The starting design is a 67-residue, three-helix minibinder that lies against a largely helical patch of a putative quinol monooxygenase from Piscirickettsia.

Target sequence: MGNTKNIDNNYCAVAPYFKIHSGKIDEFKGVCQGLVEKVKSEPNCLYYAFSFHDDEVHCREAFADAAAFLYHLDNVAELLDQALTIADLVKIEVHATVETIEELRPVLAKFHPKYFTFEGGILR

Starting binder: QSVAELFVEAFAAAGDSPEREGLLRLMEEFKELLEEQEEVEEDPDRKEEYRRAARSMERLLELARAQ

Modelled complex:
Amino acid sequence: MGNTKNIDNNYCAVAPYFKIHSGKIDEFKGVCQGLVEKVKSEPNCLYYAFSFHDDEVHCREAFADAAAFLYHLDNVAELLDQALTIADLVKIEVHATVETIEELRPVLAKFHPKYFTFEGGILR
Amino acid sequence: QSVAELFVEAFAAAGDSPEREGLLRLMEEFKELLEEQEEVEEDPDRKEEYRRAARSMERLLELARAQ
């Protein structure tokens, strides 16, 4: 009866990268705190963490499946809009199986993500 | 921008291409997730939000399948 935590199924990881506007680092950190609080209610978000190098930031995100990621987008839409008033979205990476990527590709087209296809891995 | 709006834009771009079937499948999965969240949600206001979102997705699916 345990859950299968196999990365080669529906698991998808997303990594947006931000460049914070001049003088806005502390404000951006506040928005990140709000985002983390919002995500705590998402049962199918498996990992969500912001990491900073000065005014460069990325979030590492992992979801049980593509639908969980889309749910996350709606859940955080307002806070993400706020973040984008004080930072630029430099790029987005999506890491998933080929099947999941093909489902997401037309939905995410306007964001021009770079897609990486899993060649194996584990989740604990 | 909402996920429903992303789906609308994706369907417009895909037309009758093979991408259409994958989009319909993902929309169905997303609707099912909203229905599951509505079922377990205890706050009446949040429960209604999930229900509205799921109904909006069902209507979008009906329109997409009619084409």
């Amino acid at each position: 009866m345990g859950n299968t935590k196999n990365i080669d199924n529906n698991y998808c990881a997303v990594a947006p990268y931000f460049k914070i506007h001049s003088g806005k680092i502390d404000e951006f950190k506040g928005v990140c705190q709000g985002l983390v609080e919002k995500v705590k209610s998402e049962p199918n978000c498996l990992y969500y963490a912001f990491s900073f190098h000065d005014d460069e930031v990325h979030c590492r995100e992992a979801f049980a499946d593509a639908a969980a990621f889309l749910y996350h987008l709606d859940n955080v839409a307002e806070l993400l809009d706020q973040a984008l008033t004080i930072a630029d979205l430099v790029k987005i990476e999506v890491h998933a199986t080929v099947e999941t990527i093909e489902e997401l590709r037309p939905v995410l087209a306007k964001f021009h993500p770079k897609y990486f296809t899993f060649e194996g891995g584990i989740l604990r | 921008q909402s996920v429903a709006e992303l789906f609308v834009e994706a369907f417009a771009a895909a037309g009758d291409s093979p991408e259409r079937e994958g989009l319909l499948r993902l929309m169905e999965e997303f609707k099912e997730l909203l229905e599951e969240q509505e079922e377990v949600e205890e706050d009446p206001d949040r429960k209604e939000e999930y229900r509205r979102a799921a109904r909006s997705m069902e209507r979008l699916l009906e329109l997409a399948r009619a084409q």

Every structure and binding outcome here is a prediction, with no experimental measurement behind it.

The binder's first helix runs past target Leu70, Asp74 and the stretch from Pro106 to Phe111. Its second helix crosses target Glu103, Ala66, Ala67, Leu70 and Tyr71 and reaches Pro43 in a target loop, while the third touches Tyr71. Each round mutates the working design, meaning the best binder so far.

## Round 1

Binder Leu6, Phe7, Leu26 and Leu33 together cover a mostly nonpolar surface that includes target Leu70, Tyr71, Val107 and Phe111. What follows from Leu6 to Glu, Phe7 to Gln, Leu26 to Asn and Leu33 to Pro?

Predicted binding is far weaker, and the starting design stays. No reliable placement emerges. Polar side chains probably suit this surface poorly, and proline may disrupt the second helix, but the four effects cannot be separated.

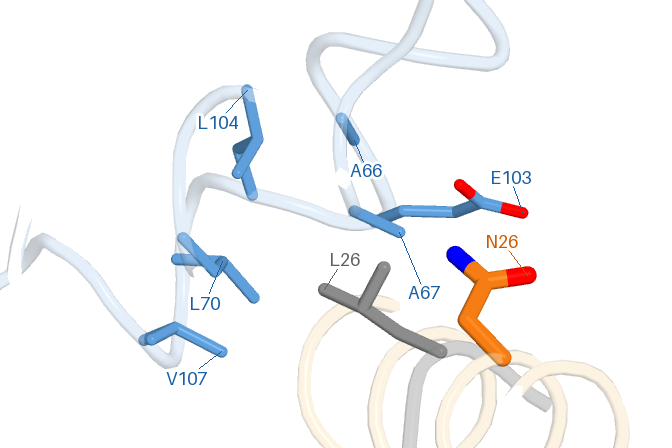
Leu26 to Asn, overlaid on the earlier pose, with the old side chain gray, the new one orange and target residues, including Leu70 and Glu103, blue. These views use one predicted model apiece and draw its polar contacts as dashes; the description keeps to bonds found in a majority of the models.

## Round 2

Binder Phe7 touches target Leu70 and Val107, Glu9 forms a salt bridge with target Lys110, Phe30 meets target Leu70 and Tyr71, and Leu34 also meets that tyrosine. How does the design fare with Phe7 to Val, Glu9 to Asp, Phe30 to Ala and Leu34 to Ile?

The calculation strongly disfavors the set, which is dropped. Its binding position is uncertain, though removing two aromatic rings plausibly leaves target Leu70 poorly covered.

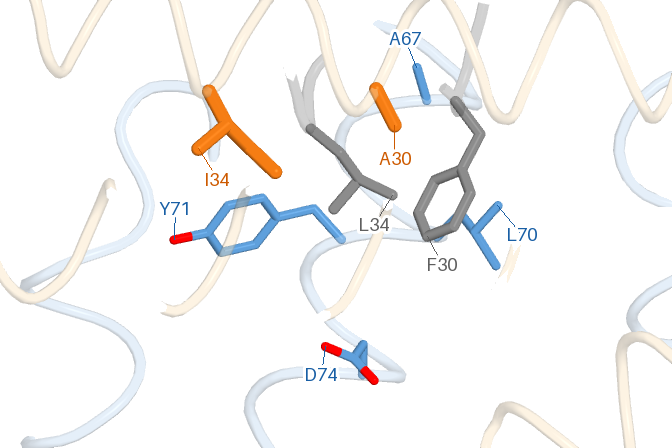
Phe30 to Ala and Leu34 to Ile, beside target Leu70 and Tyr71.

## Round 3

On the binder's second helix, Leu26 rests on target Ala66, Leu70 and Glu103, and Glu29 lies near that same glutamate. Binder Leu34 and Gln37 touch target Tyr71, the latter also reaching Pro43. What do Leu26 to Gln, Glu29 to Asn, Leu34 to Asp and Gln37 to Leu do together?

The variant is predicted to bind much more weakly and is discarded. With no dependable complex to inspect, one can only suspect the exchange of two interface leucines for polar residues.

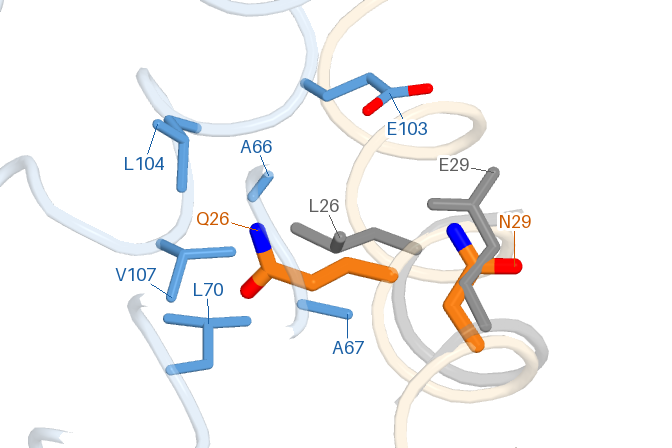
Leu26 to Gln and Glu29 to Asn, overlaid on the earlier pose near target Ala66, Leu70 and Glu103.

## Round 4

Binder Gln1 hydrogen-bonds to target Lys110, Leu26 sits by target Leu70, Gln37 meets target Pro43 and Tyr71, and Arg46 has no lasting partner. What comes of Gln1 to Asp, Leu26 to Tyr, Gln37 to Met and Arg46 to Met?

The predicted effect is strongly negative, so none is kept. The model cannot place the binder with confidence. Tyrosine may be too bulky at position 26, although the other mutations could contribute.

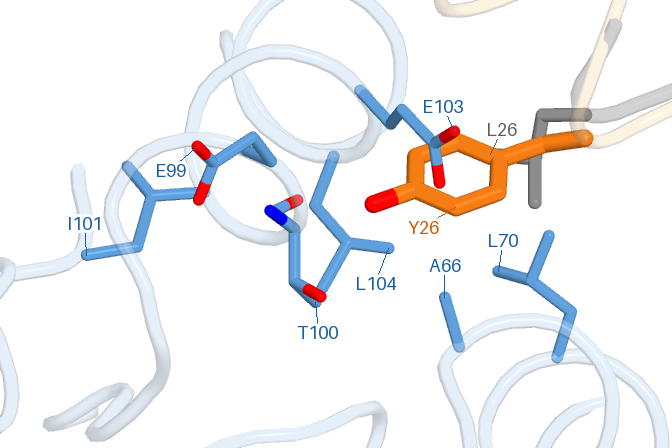
Leu26 to Tyr, overlaid on the earlier pose near target Leu70, Glu103 and Leu104.

## Round 5

Binder Leu6 nestles among target Val107, Lys110 and Phe111, while Arg25 forms a salt bridge with target Glu103. What happens with Leu6 to Lys and Arg25 to Asn?

Predicted binding becomes much weaker, and the pair is set aside. No trustworthy arrangement results. Lysine would bring positive charge to a greasy spot beside target Lys110, and asparagine cannot keep the salt bridge, so either could be responsible.

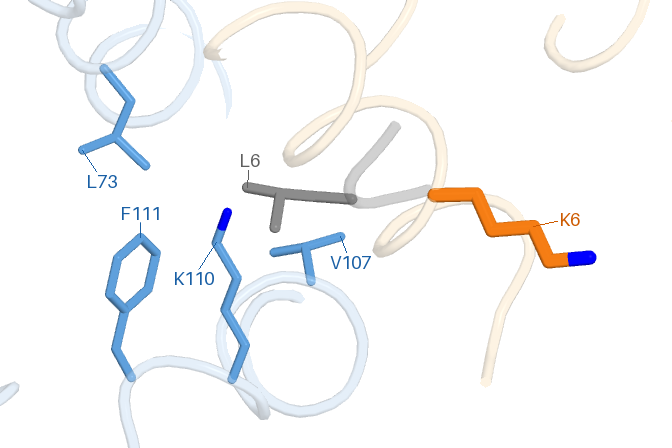
Leu6 to Lys, with target Val107, Lys110 and Phe111.

## Round 6

Binder Arg25 and Leu26 both contact target Glu103, and the leucine also covers target Ala66 and Leu70. How are Arg25 to Phe and Leu26 to Ala received?

They are heavily disfavored by the calculation and go no further. The binding geometry is unresolved, but the pair removes a charge partner and probably leaves a gap where the leucine sat.

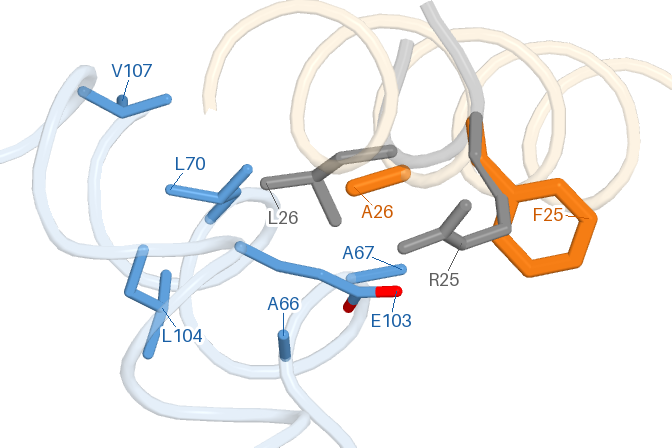
Arg25 to Phe and Leu26 to Ala, overlaid on the earlier pose near target Leu70 and Glu103.

## Round 7

Take the same binder residues, with their salt bridge to target Glu103 and packing around target Leu70. What if the mutations are Arg25 to Ala and Leu26 to Met?

This variant is predicted to bind more weakly, leaving the working design unchanged. Binder Ala25 has no consistent contact, and Met26 keeps target Leu70 and Glu103 while trading Ala66 for Leu104. The lost salt bridge is a plausible cost, as is the shifted packing.

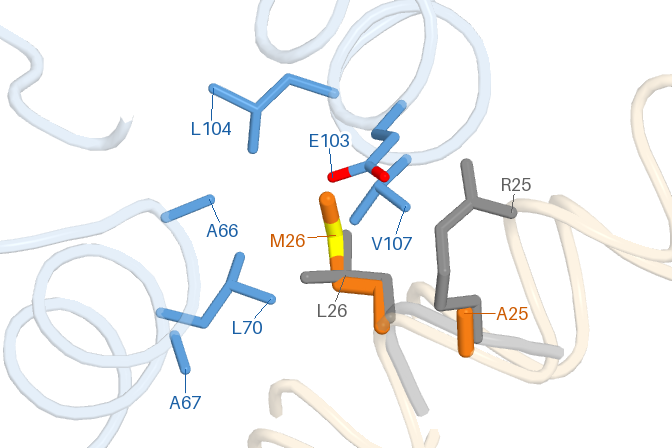
Arg25 to Ala and Leu26 to Met, with target Leu70, Glu103 and Leu104.

## Round 8

Binder Ala10, on the first helix, lies against target Pro106. What does Ala10 to Phe do?

Its predicted effect is large and negative, so alanine stays. The binder no longer settles into a credible position. A likely explanation is that the helices approach closely here, with room for a methyl group but not a ring.

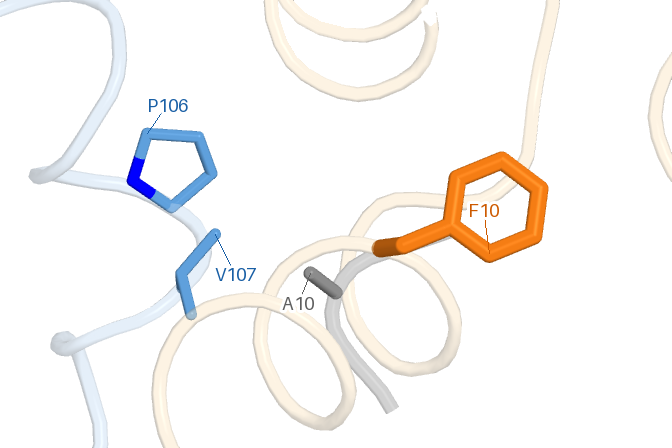
Ala10 to Phe, overlaid on the earlier pose beside target Pro106 and Val107.

## Round 9

Binder Glu29 sits close to target Glu103, and both are negatively charged. What is the result of Glu29 to Arg?

Predicted binding is stronger, and this variant becomes the working design. Binder Arg29 forms a salt bridge with target Glu103. The mutation probably helps twice, by removing a repulsion and supplying an attraction.

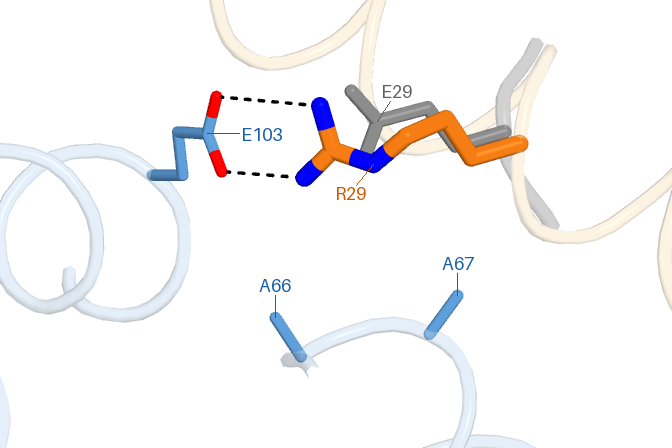
Glu29 to Arg, with target Ala66, Ala67 and Glu103.

## Round 10

In the working design, Leu26 fits among target Ala66, Ala67, Leu70 and Glu103. How does Leu26 to Phe compare?

The calculation disfavors it, and leucine is retained. The ring reaches target Leu104 and Val107 but gives up Ala67. Touching more residues need not mean fitting better: the contacts do not settle the cause, but this site seems to prefer leucine's shape.

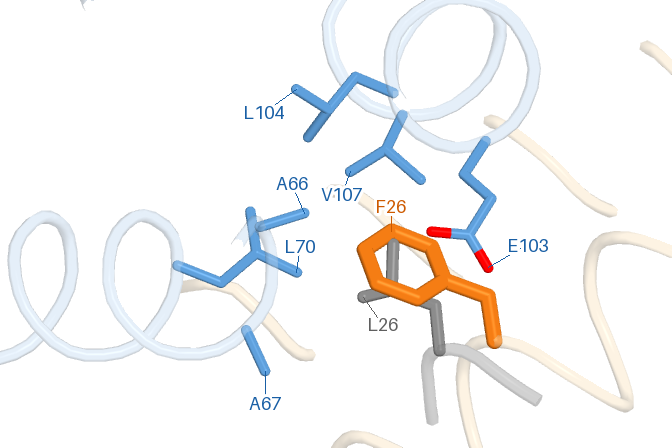
Leu26 to Phe, among target Ala67, Leu70, Leu104 and Val107.

## Round 11

Binder Gly22, on the second helix, only grazes target Glu103. What follows from Gly22 to Glu?

The binder is predicted to bind more weakly, so the mutation is dropped. The new carboxylate lies near that of target Glu103, probably creating the kind of repulsion that round 9 removed.

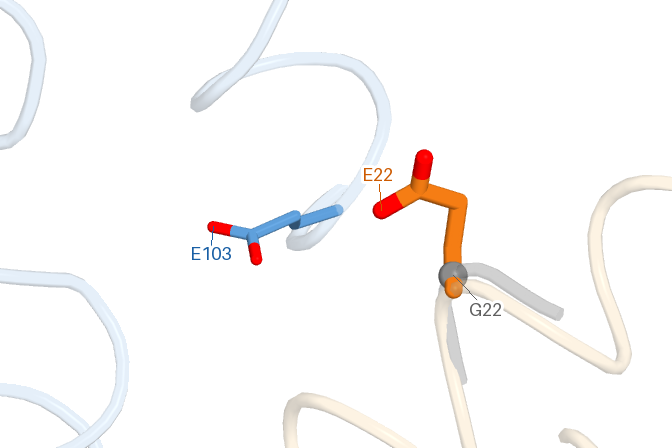
Gly22 to Glu, beside target Glu103.

## Round 12

Binder Val3 touches target Leu70 and Asp74, with a backbone hydrogen bond to the latter. Binder Phe30 covers target Leu70 and Tyr71, Gln37 meets target Pro43 and Tyr71, and Leu63 has no regular contact. What do Val3 to Leu, Phe30 to Tyr, Gln37 to Arg and Leu63 to Ala yield?

Predicted binding is far weaker, and all four are rejected. The packing partners persist and binder Arg37 gains a hydrogen bond to target Tyr71, but the backbone bond to Asp74 disappears and binder Glu19 comes near target Glu102. Those two changes may matter, as may the added hydroxyl at position 30.

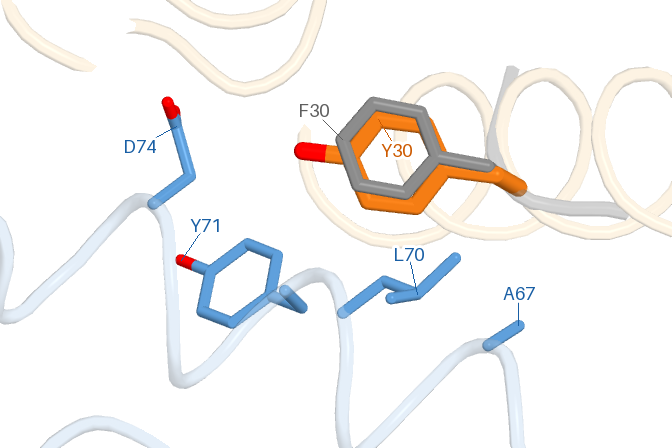
Phe30 to Tyr, with target Leu70, Tyr71 and Asp74.

## Round 13

Binder Val3 lies on target Leu70 and Asp74, while Tyr50, on the third helix, both touches and hydrogen-bonds to target Tyr71. What about Val3 to His with Tyr50 to Val?

The predicted effect is sharply negative, and the working design stands. There is no convincing pose to interpret. Histidine may fit the valine's site badly, or valine may be too short at position 50.

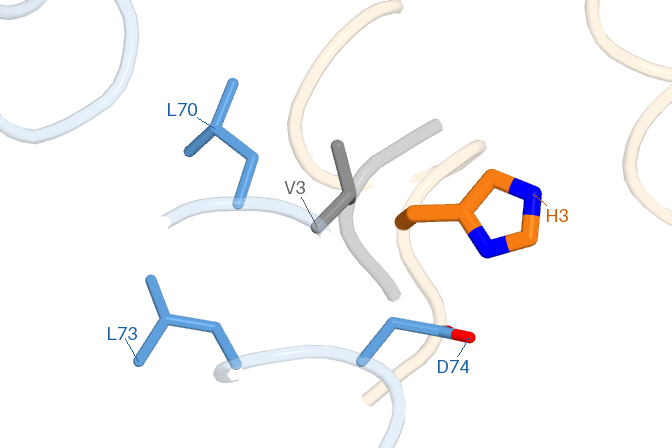
Val3 to His, near target Leu70, Leu73 and Asp74.

## Round 14

Binder Ser2 brushes target Asp74 and Gly22 brushes target Glu103, whereas binder Pro18 and Leu60 make no sustained contact. What comes of Ser2 to Thr, Pro18 to Gly, Gly22 to Arg and Leu60 to Ile?

The combination is favored by the calculation, and all four join the working design. Binder Thr2 still skims target Asp74, Arg22 lightly meets target Glu102, and the other two remain unengaged. These contacts explain little. Positive charge near the target's glutamates would agree with round 11, but arginine is not tested alone here.

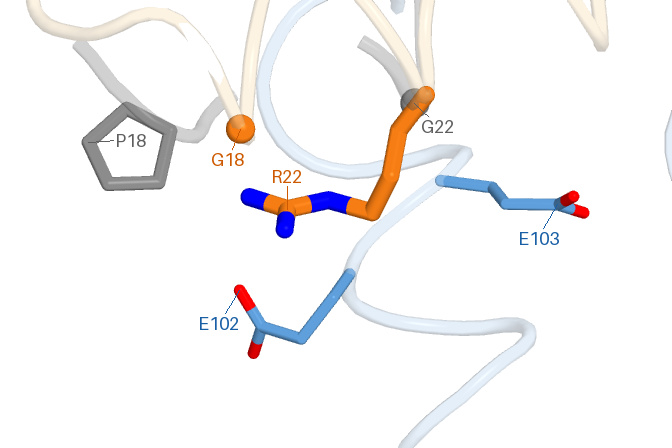
Gly22 to Arg and Pro18 to Gly, with target Glu102 and Glu103.

## Round 15

Binder Gln37 now rests on target Pro43, and Tyr50 retains its packing and hydrogen bond with target Tyr71. How do Gln37 to Val and Tyr50 to Leu fare?

The variant is predicted to bind more tightly, and both mutations are carried forward. Binder Val37 contacts target Pro43 and Tyr71, Leu50 leans on that tyrosine, and binder Arg46 now hydrogen-bonds to it. The pair may give the ring better nonpolar surroundings while the arginine takes over the polar role.

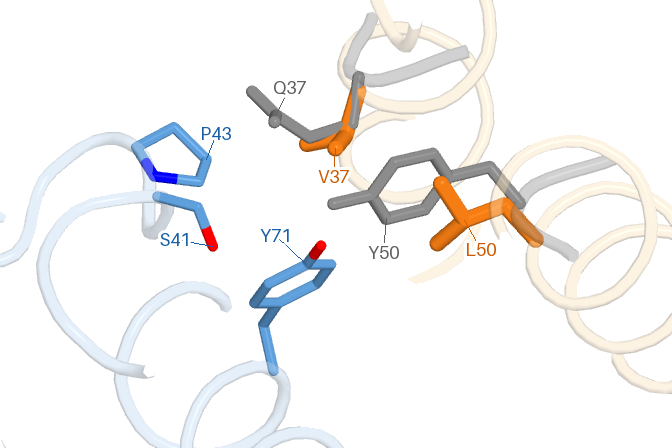
Gln37 to Val and Tyr50 to Leu, with target Pro43 and Tyr71.

## Round 16

Binder Phe30 spans target Leu70 and Tyr71. What is the effect of Phe30 to Ile?

Predicted binding is much weaker, so phenylalanine remains. Isoleucine touches target Ala67 and Leu70 but misses Tyr71. Binder Gln1 gains packing against target Lys110, yet binder Ala10, Arg22 and Leu33 lose target Val107, Glu102 and Ala67, respectively. Such scattered changes suggest that the ring helps seat the whole binder.

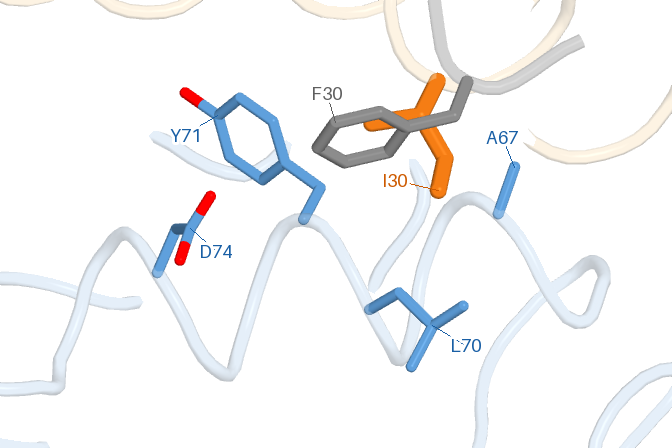
Phe30 to Ile, with target Ala67, Leu70 and Tyr71.

## Round 17

Binder Ala10 now touches both Pro106 and Val107 of the target. What happens with Ala10 to Glu?

The calculation strongly disfavors it, and it is not adopted. Glutamate keeps target Pro106 but loses Val107. Together with round 8, this suggests a cramped, nonpolar site that accommodates larger side chains poorly.

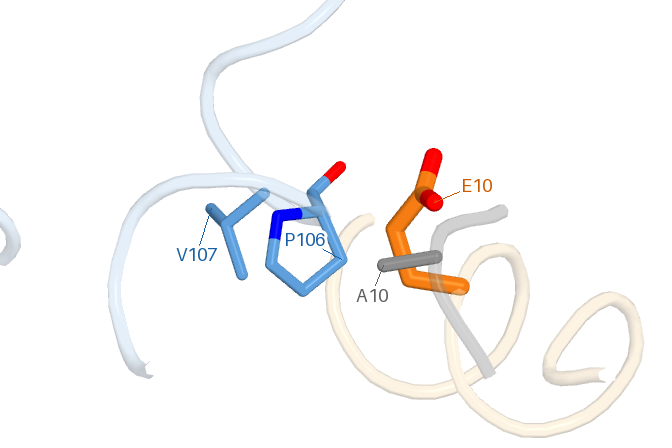
Ala10 to Glu, beside target Pro106 and Val107.

## Round 18

Binder Phe7 lies across target Leu70 and Val107. What does Phe7 to Lys bring?

The predicted effect is strongly negative, and phenylalanine is kept. Lysine abandons both contacts for a salt bridge with target Asp74. Binder Val3 shifts onto target Leu73 and Ala77, losing Leu70 and its backbone bond to Asp74. Binder Leu6 loses target Val107, while Gln1 gains packing on target Lys110. The salt bridge apparently cannot repay the disturbed hydrophobic core.

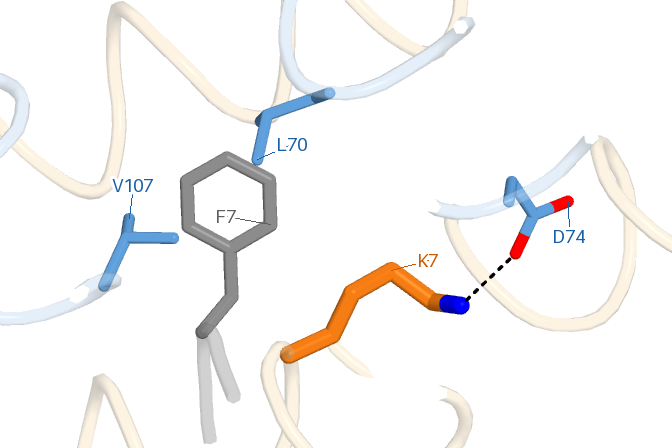
Phe7 to Lys, with target Leu70, Asp74 and Val107.

The best design overall comes from round 15 and includes the mutations of rounds 9 and 14. It is predicted to bind far more tightly than the start, with a confidently modelled interface.

Final binder: QTVAELFVEAFAAAGDSGERERLLRLMERFKELLEEVEEVEEDPDRKEELRRAARSMERILELARAQ

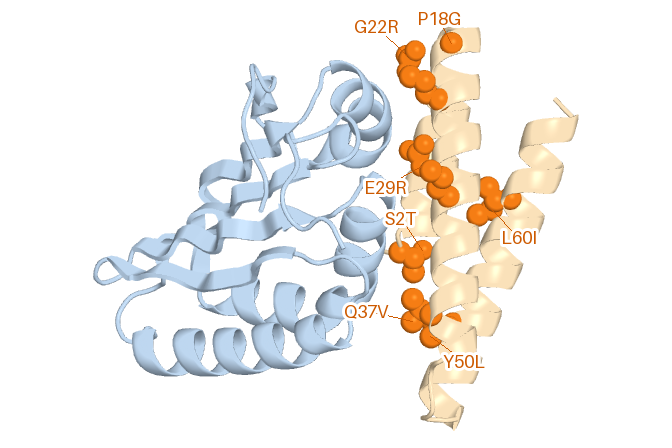
The final complex, with the target pale blue, the binder pale orange and side chains that differ from the start as orange spheres.

Against this target, the predictions favor a closely fitted hydrophobic center over Leu70, Tyr71 and Val107. Single mutations support keeping the binder's aromatic Phe7 and Phe30, leucine at 26 and a small alanine at 10, opposite target Pro106. Binder Val3, with its backbone bond to target Asp74, and binder Leu6, Leu33 and Leu34 extend this surface, though they are tested only in combinations.

At the edges, the predictions favor positive charge facing target Glu102 and Glu103, most clearly arginine at binder position 29 and possibly at 22. Around target Tyr71, they favor binder Val37 and Leu50 as a pair, with Arg46 supplying a hydrogen bond. They argue against acidic residues at binder positions 22 and 29, extra bulk at 10 or 26, and charge in the nonpolar center, even when it makes a salt bridge.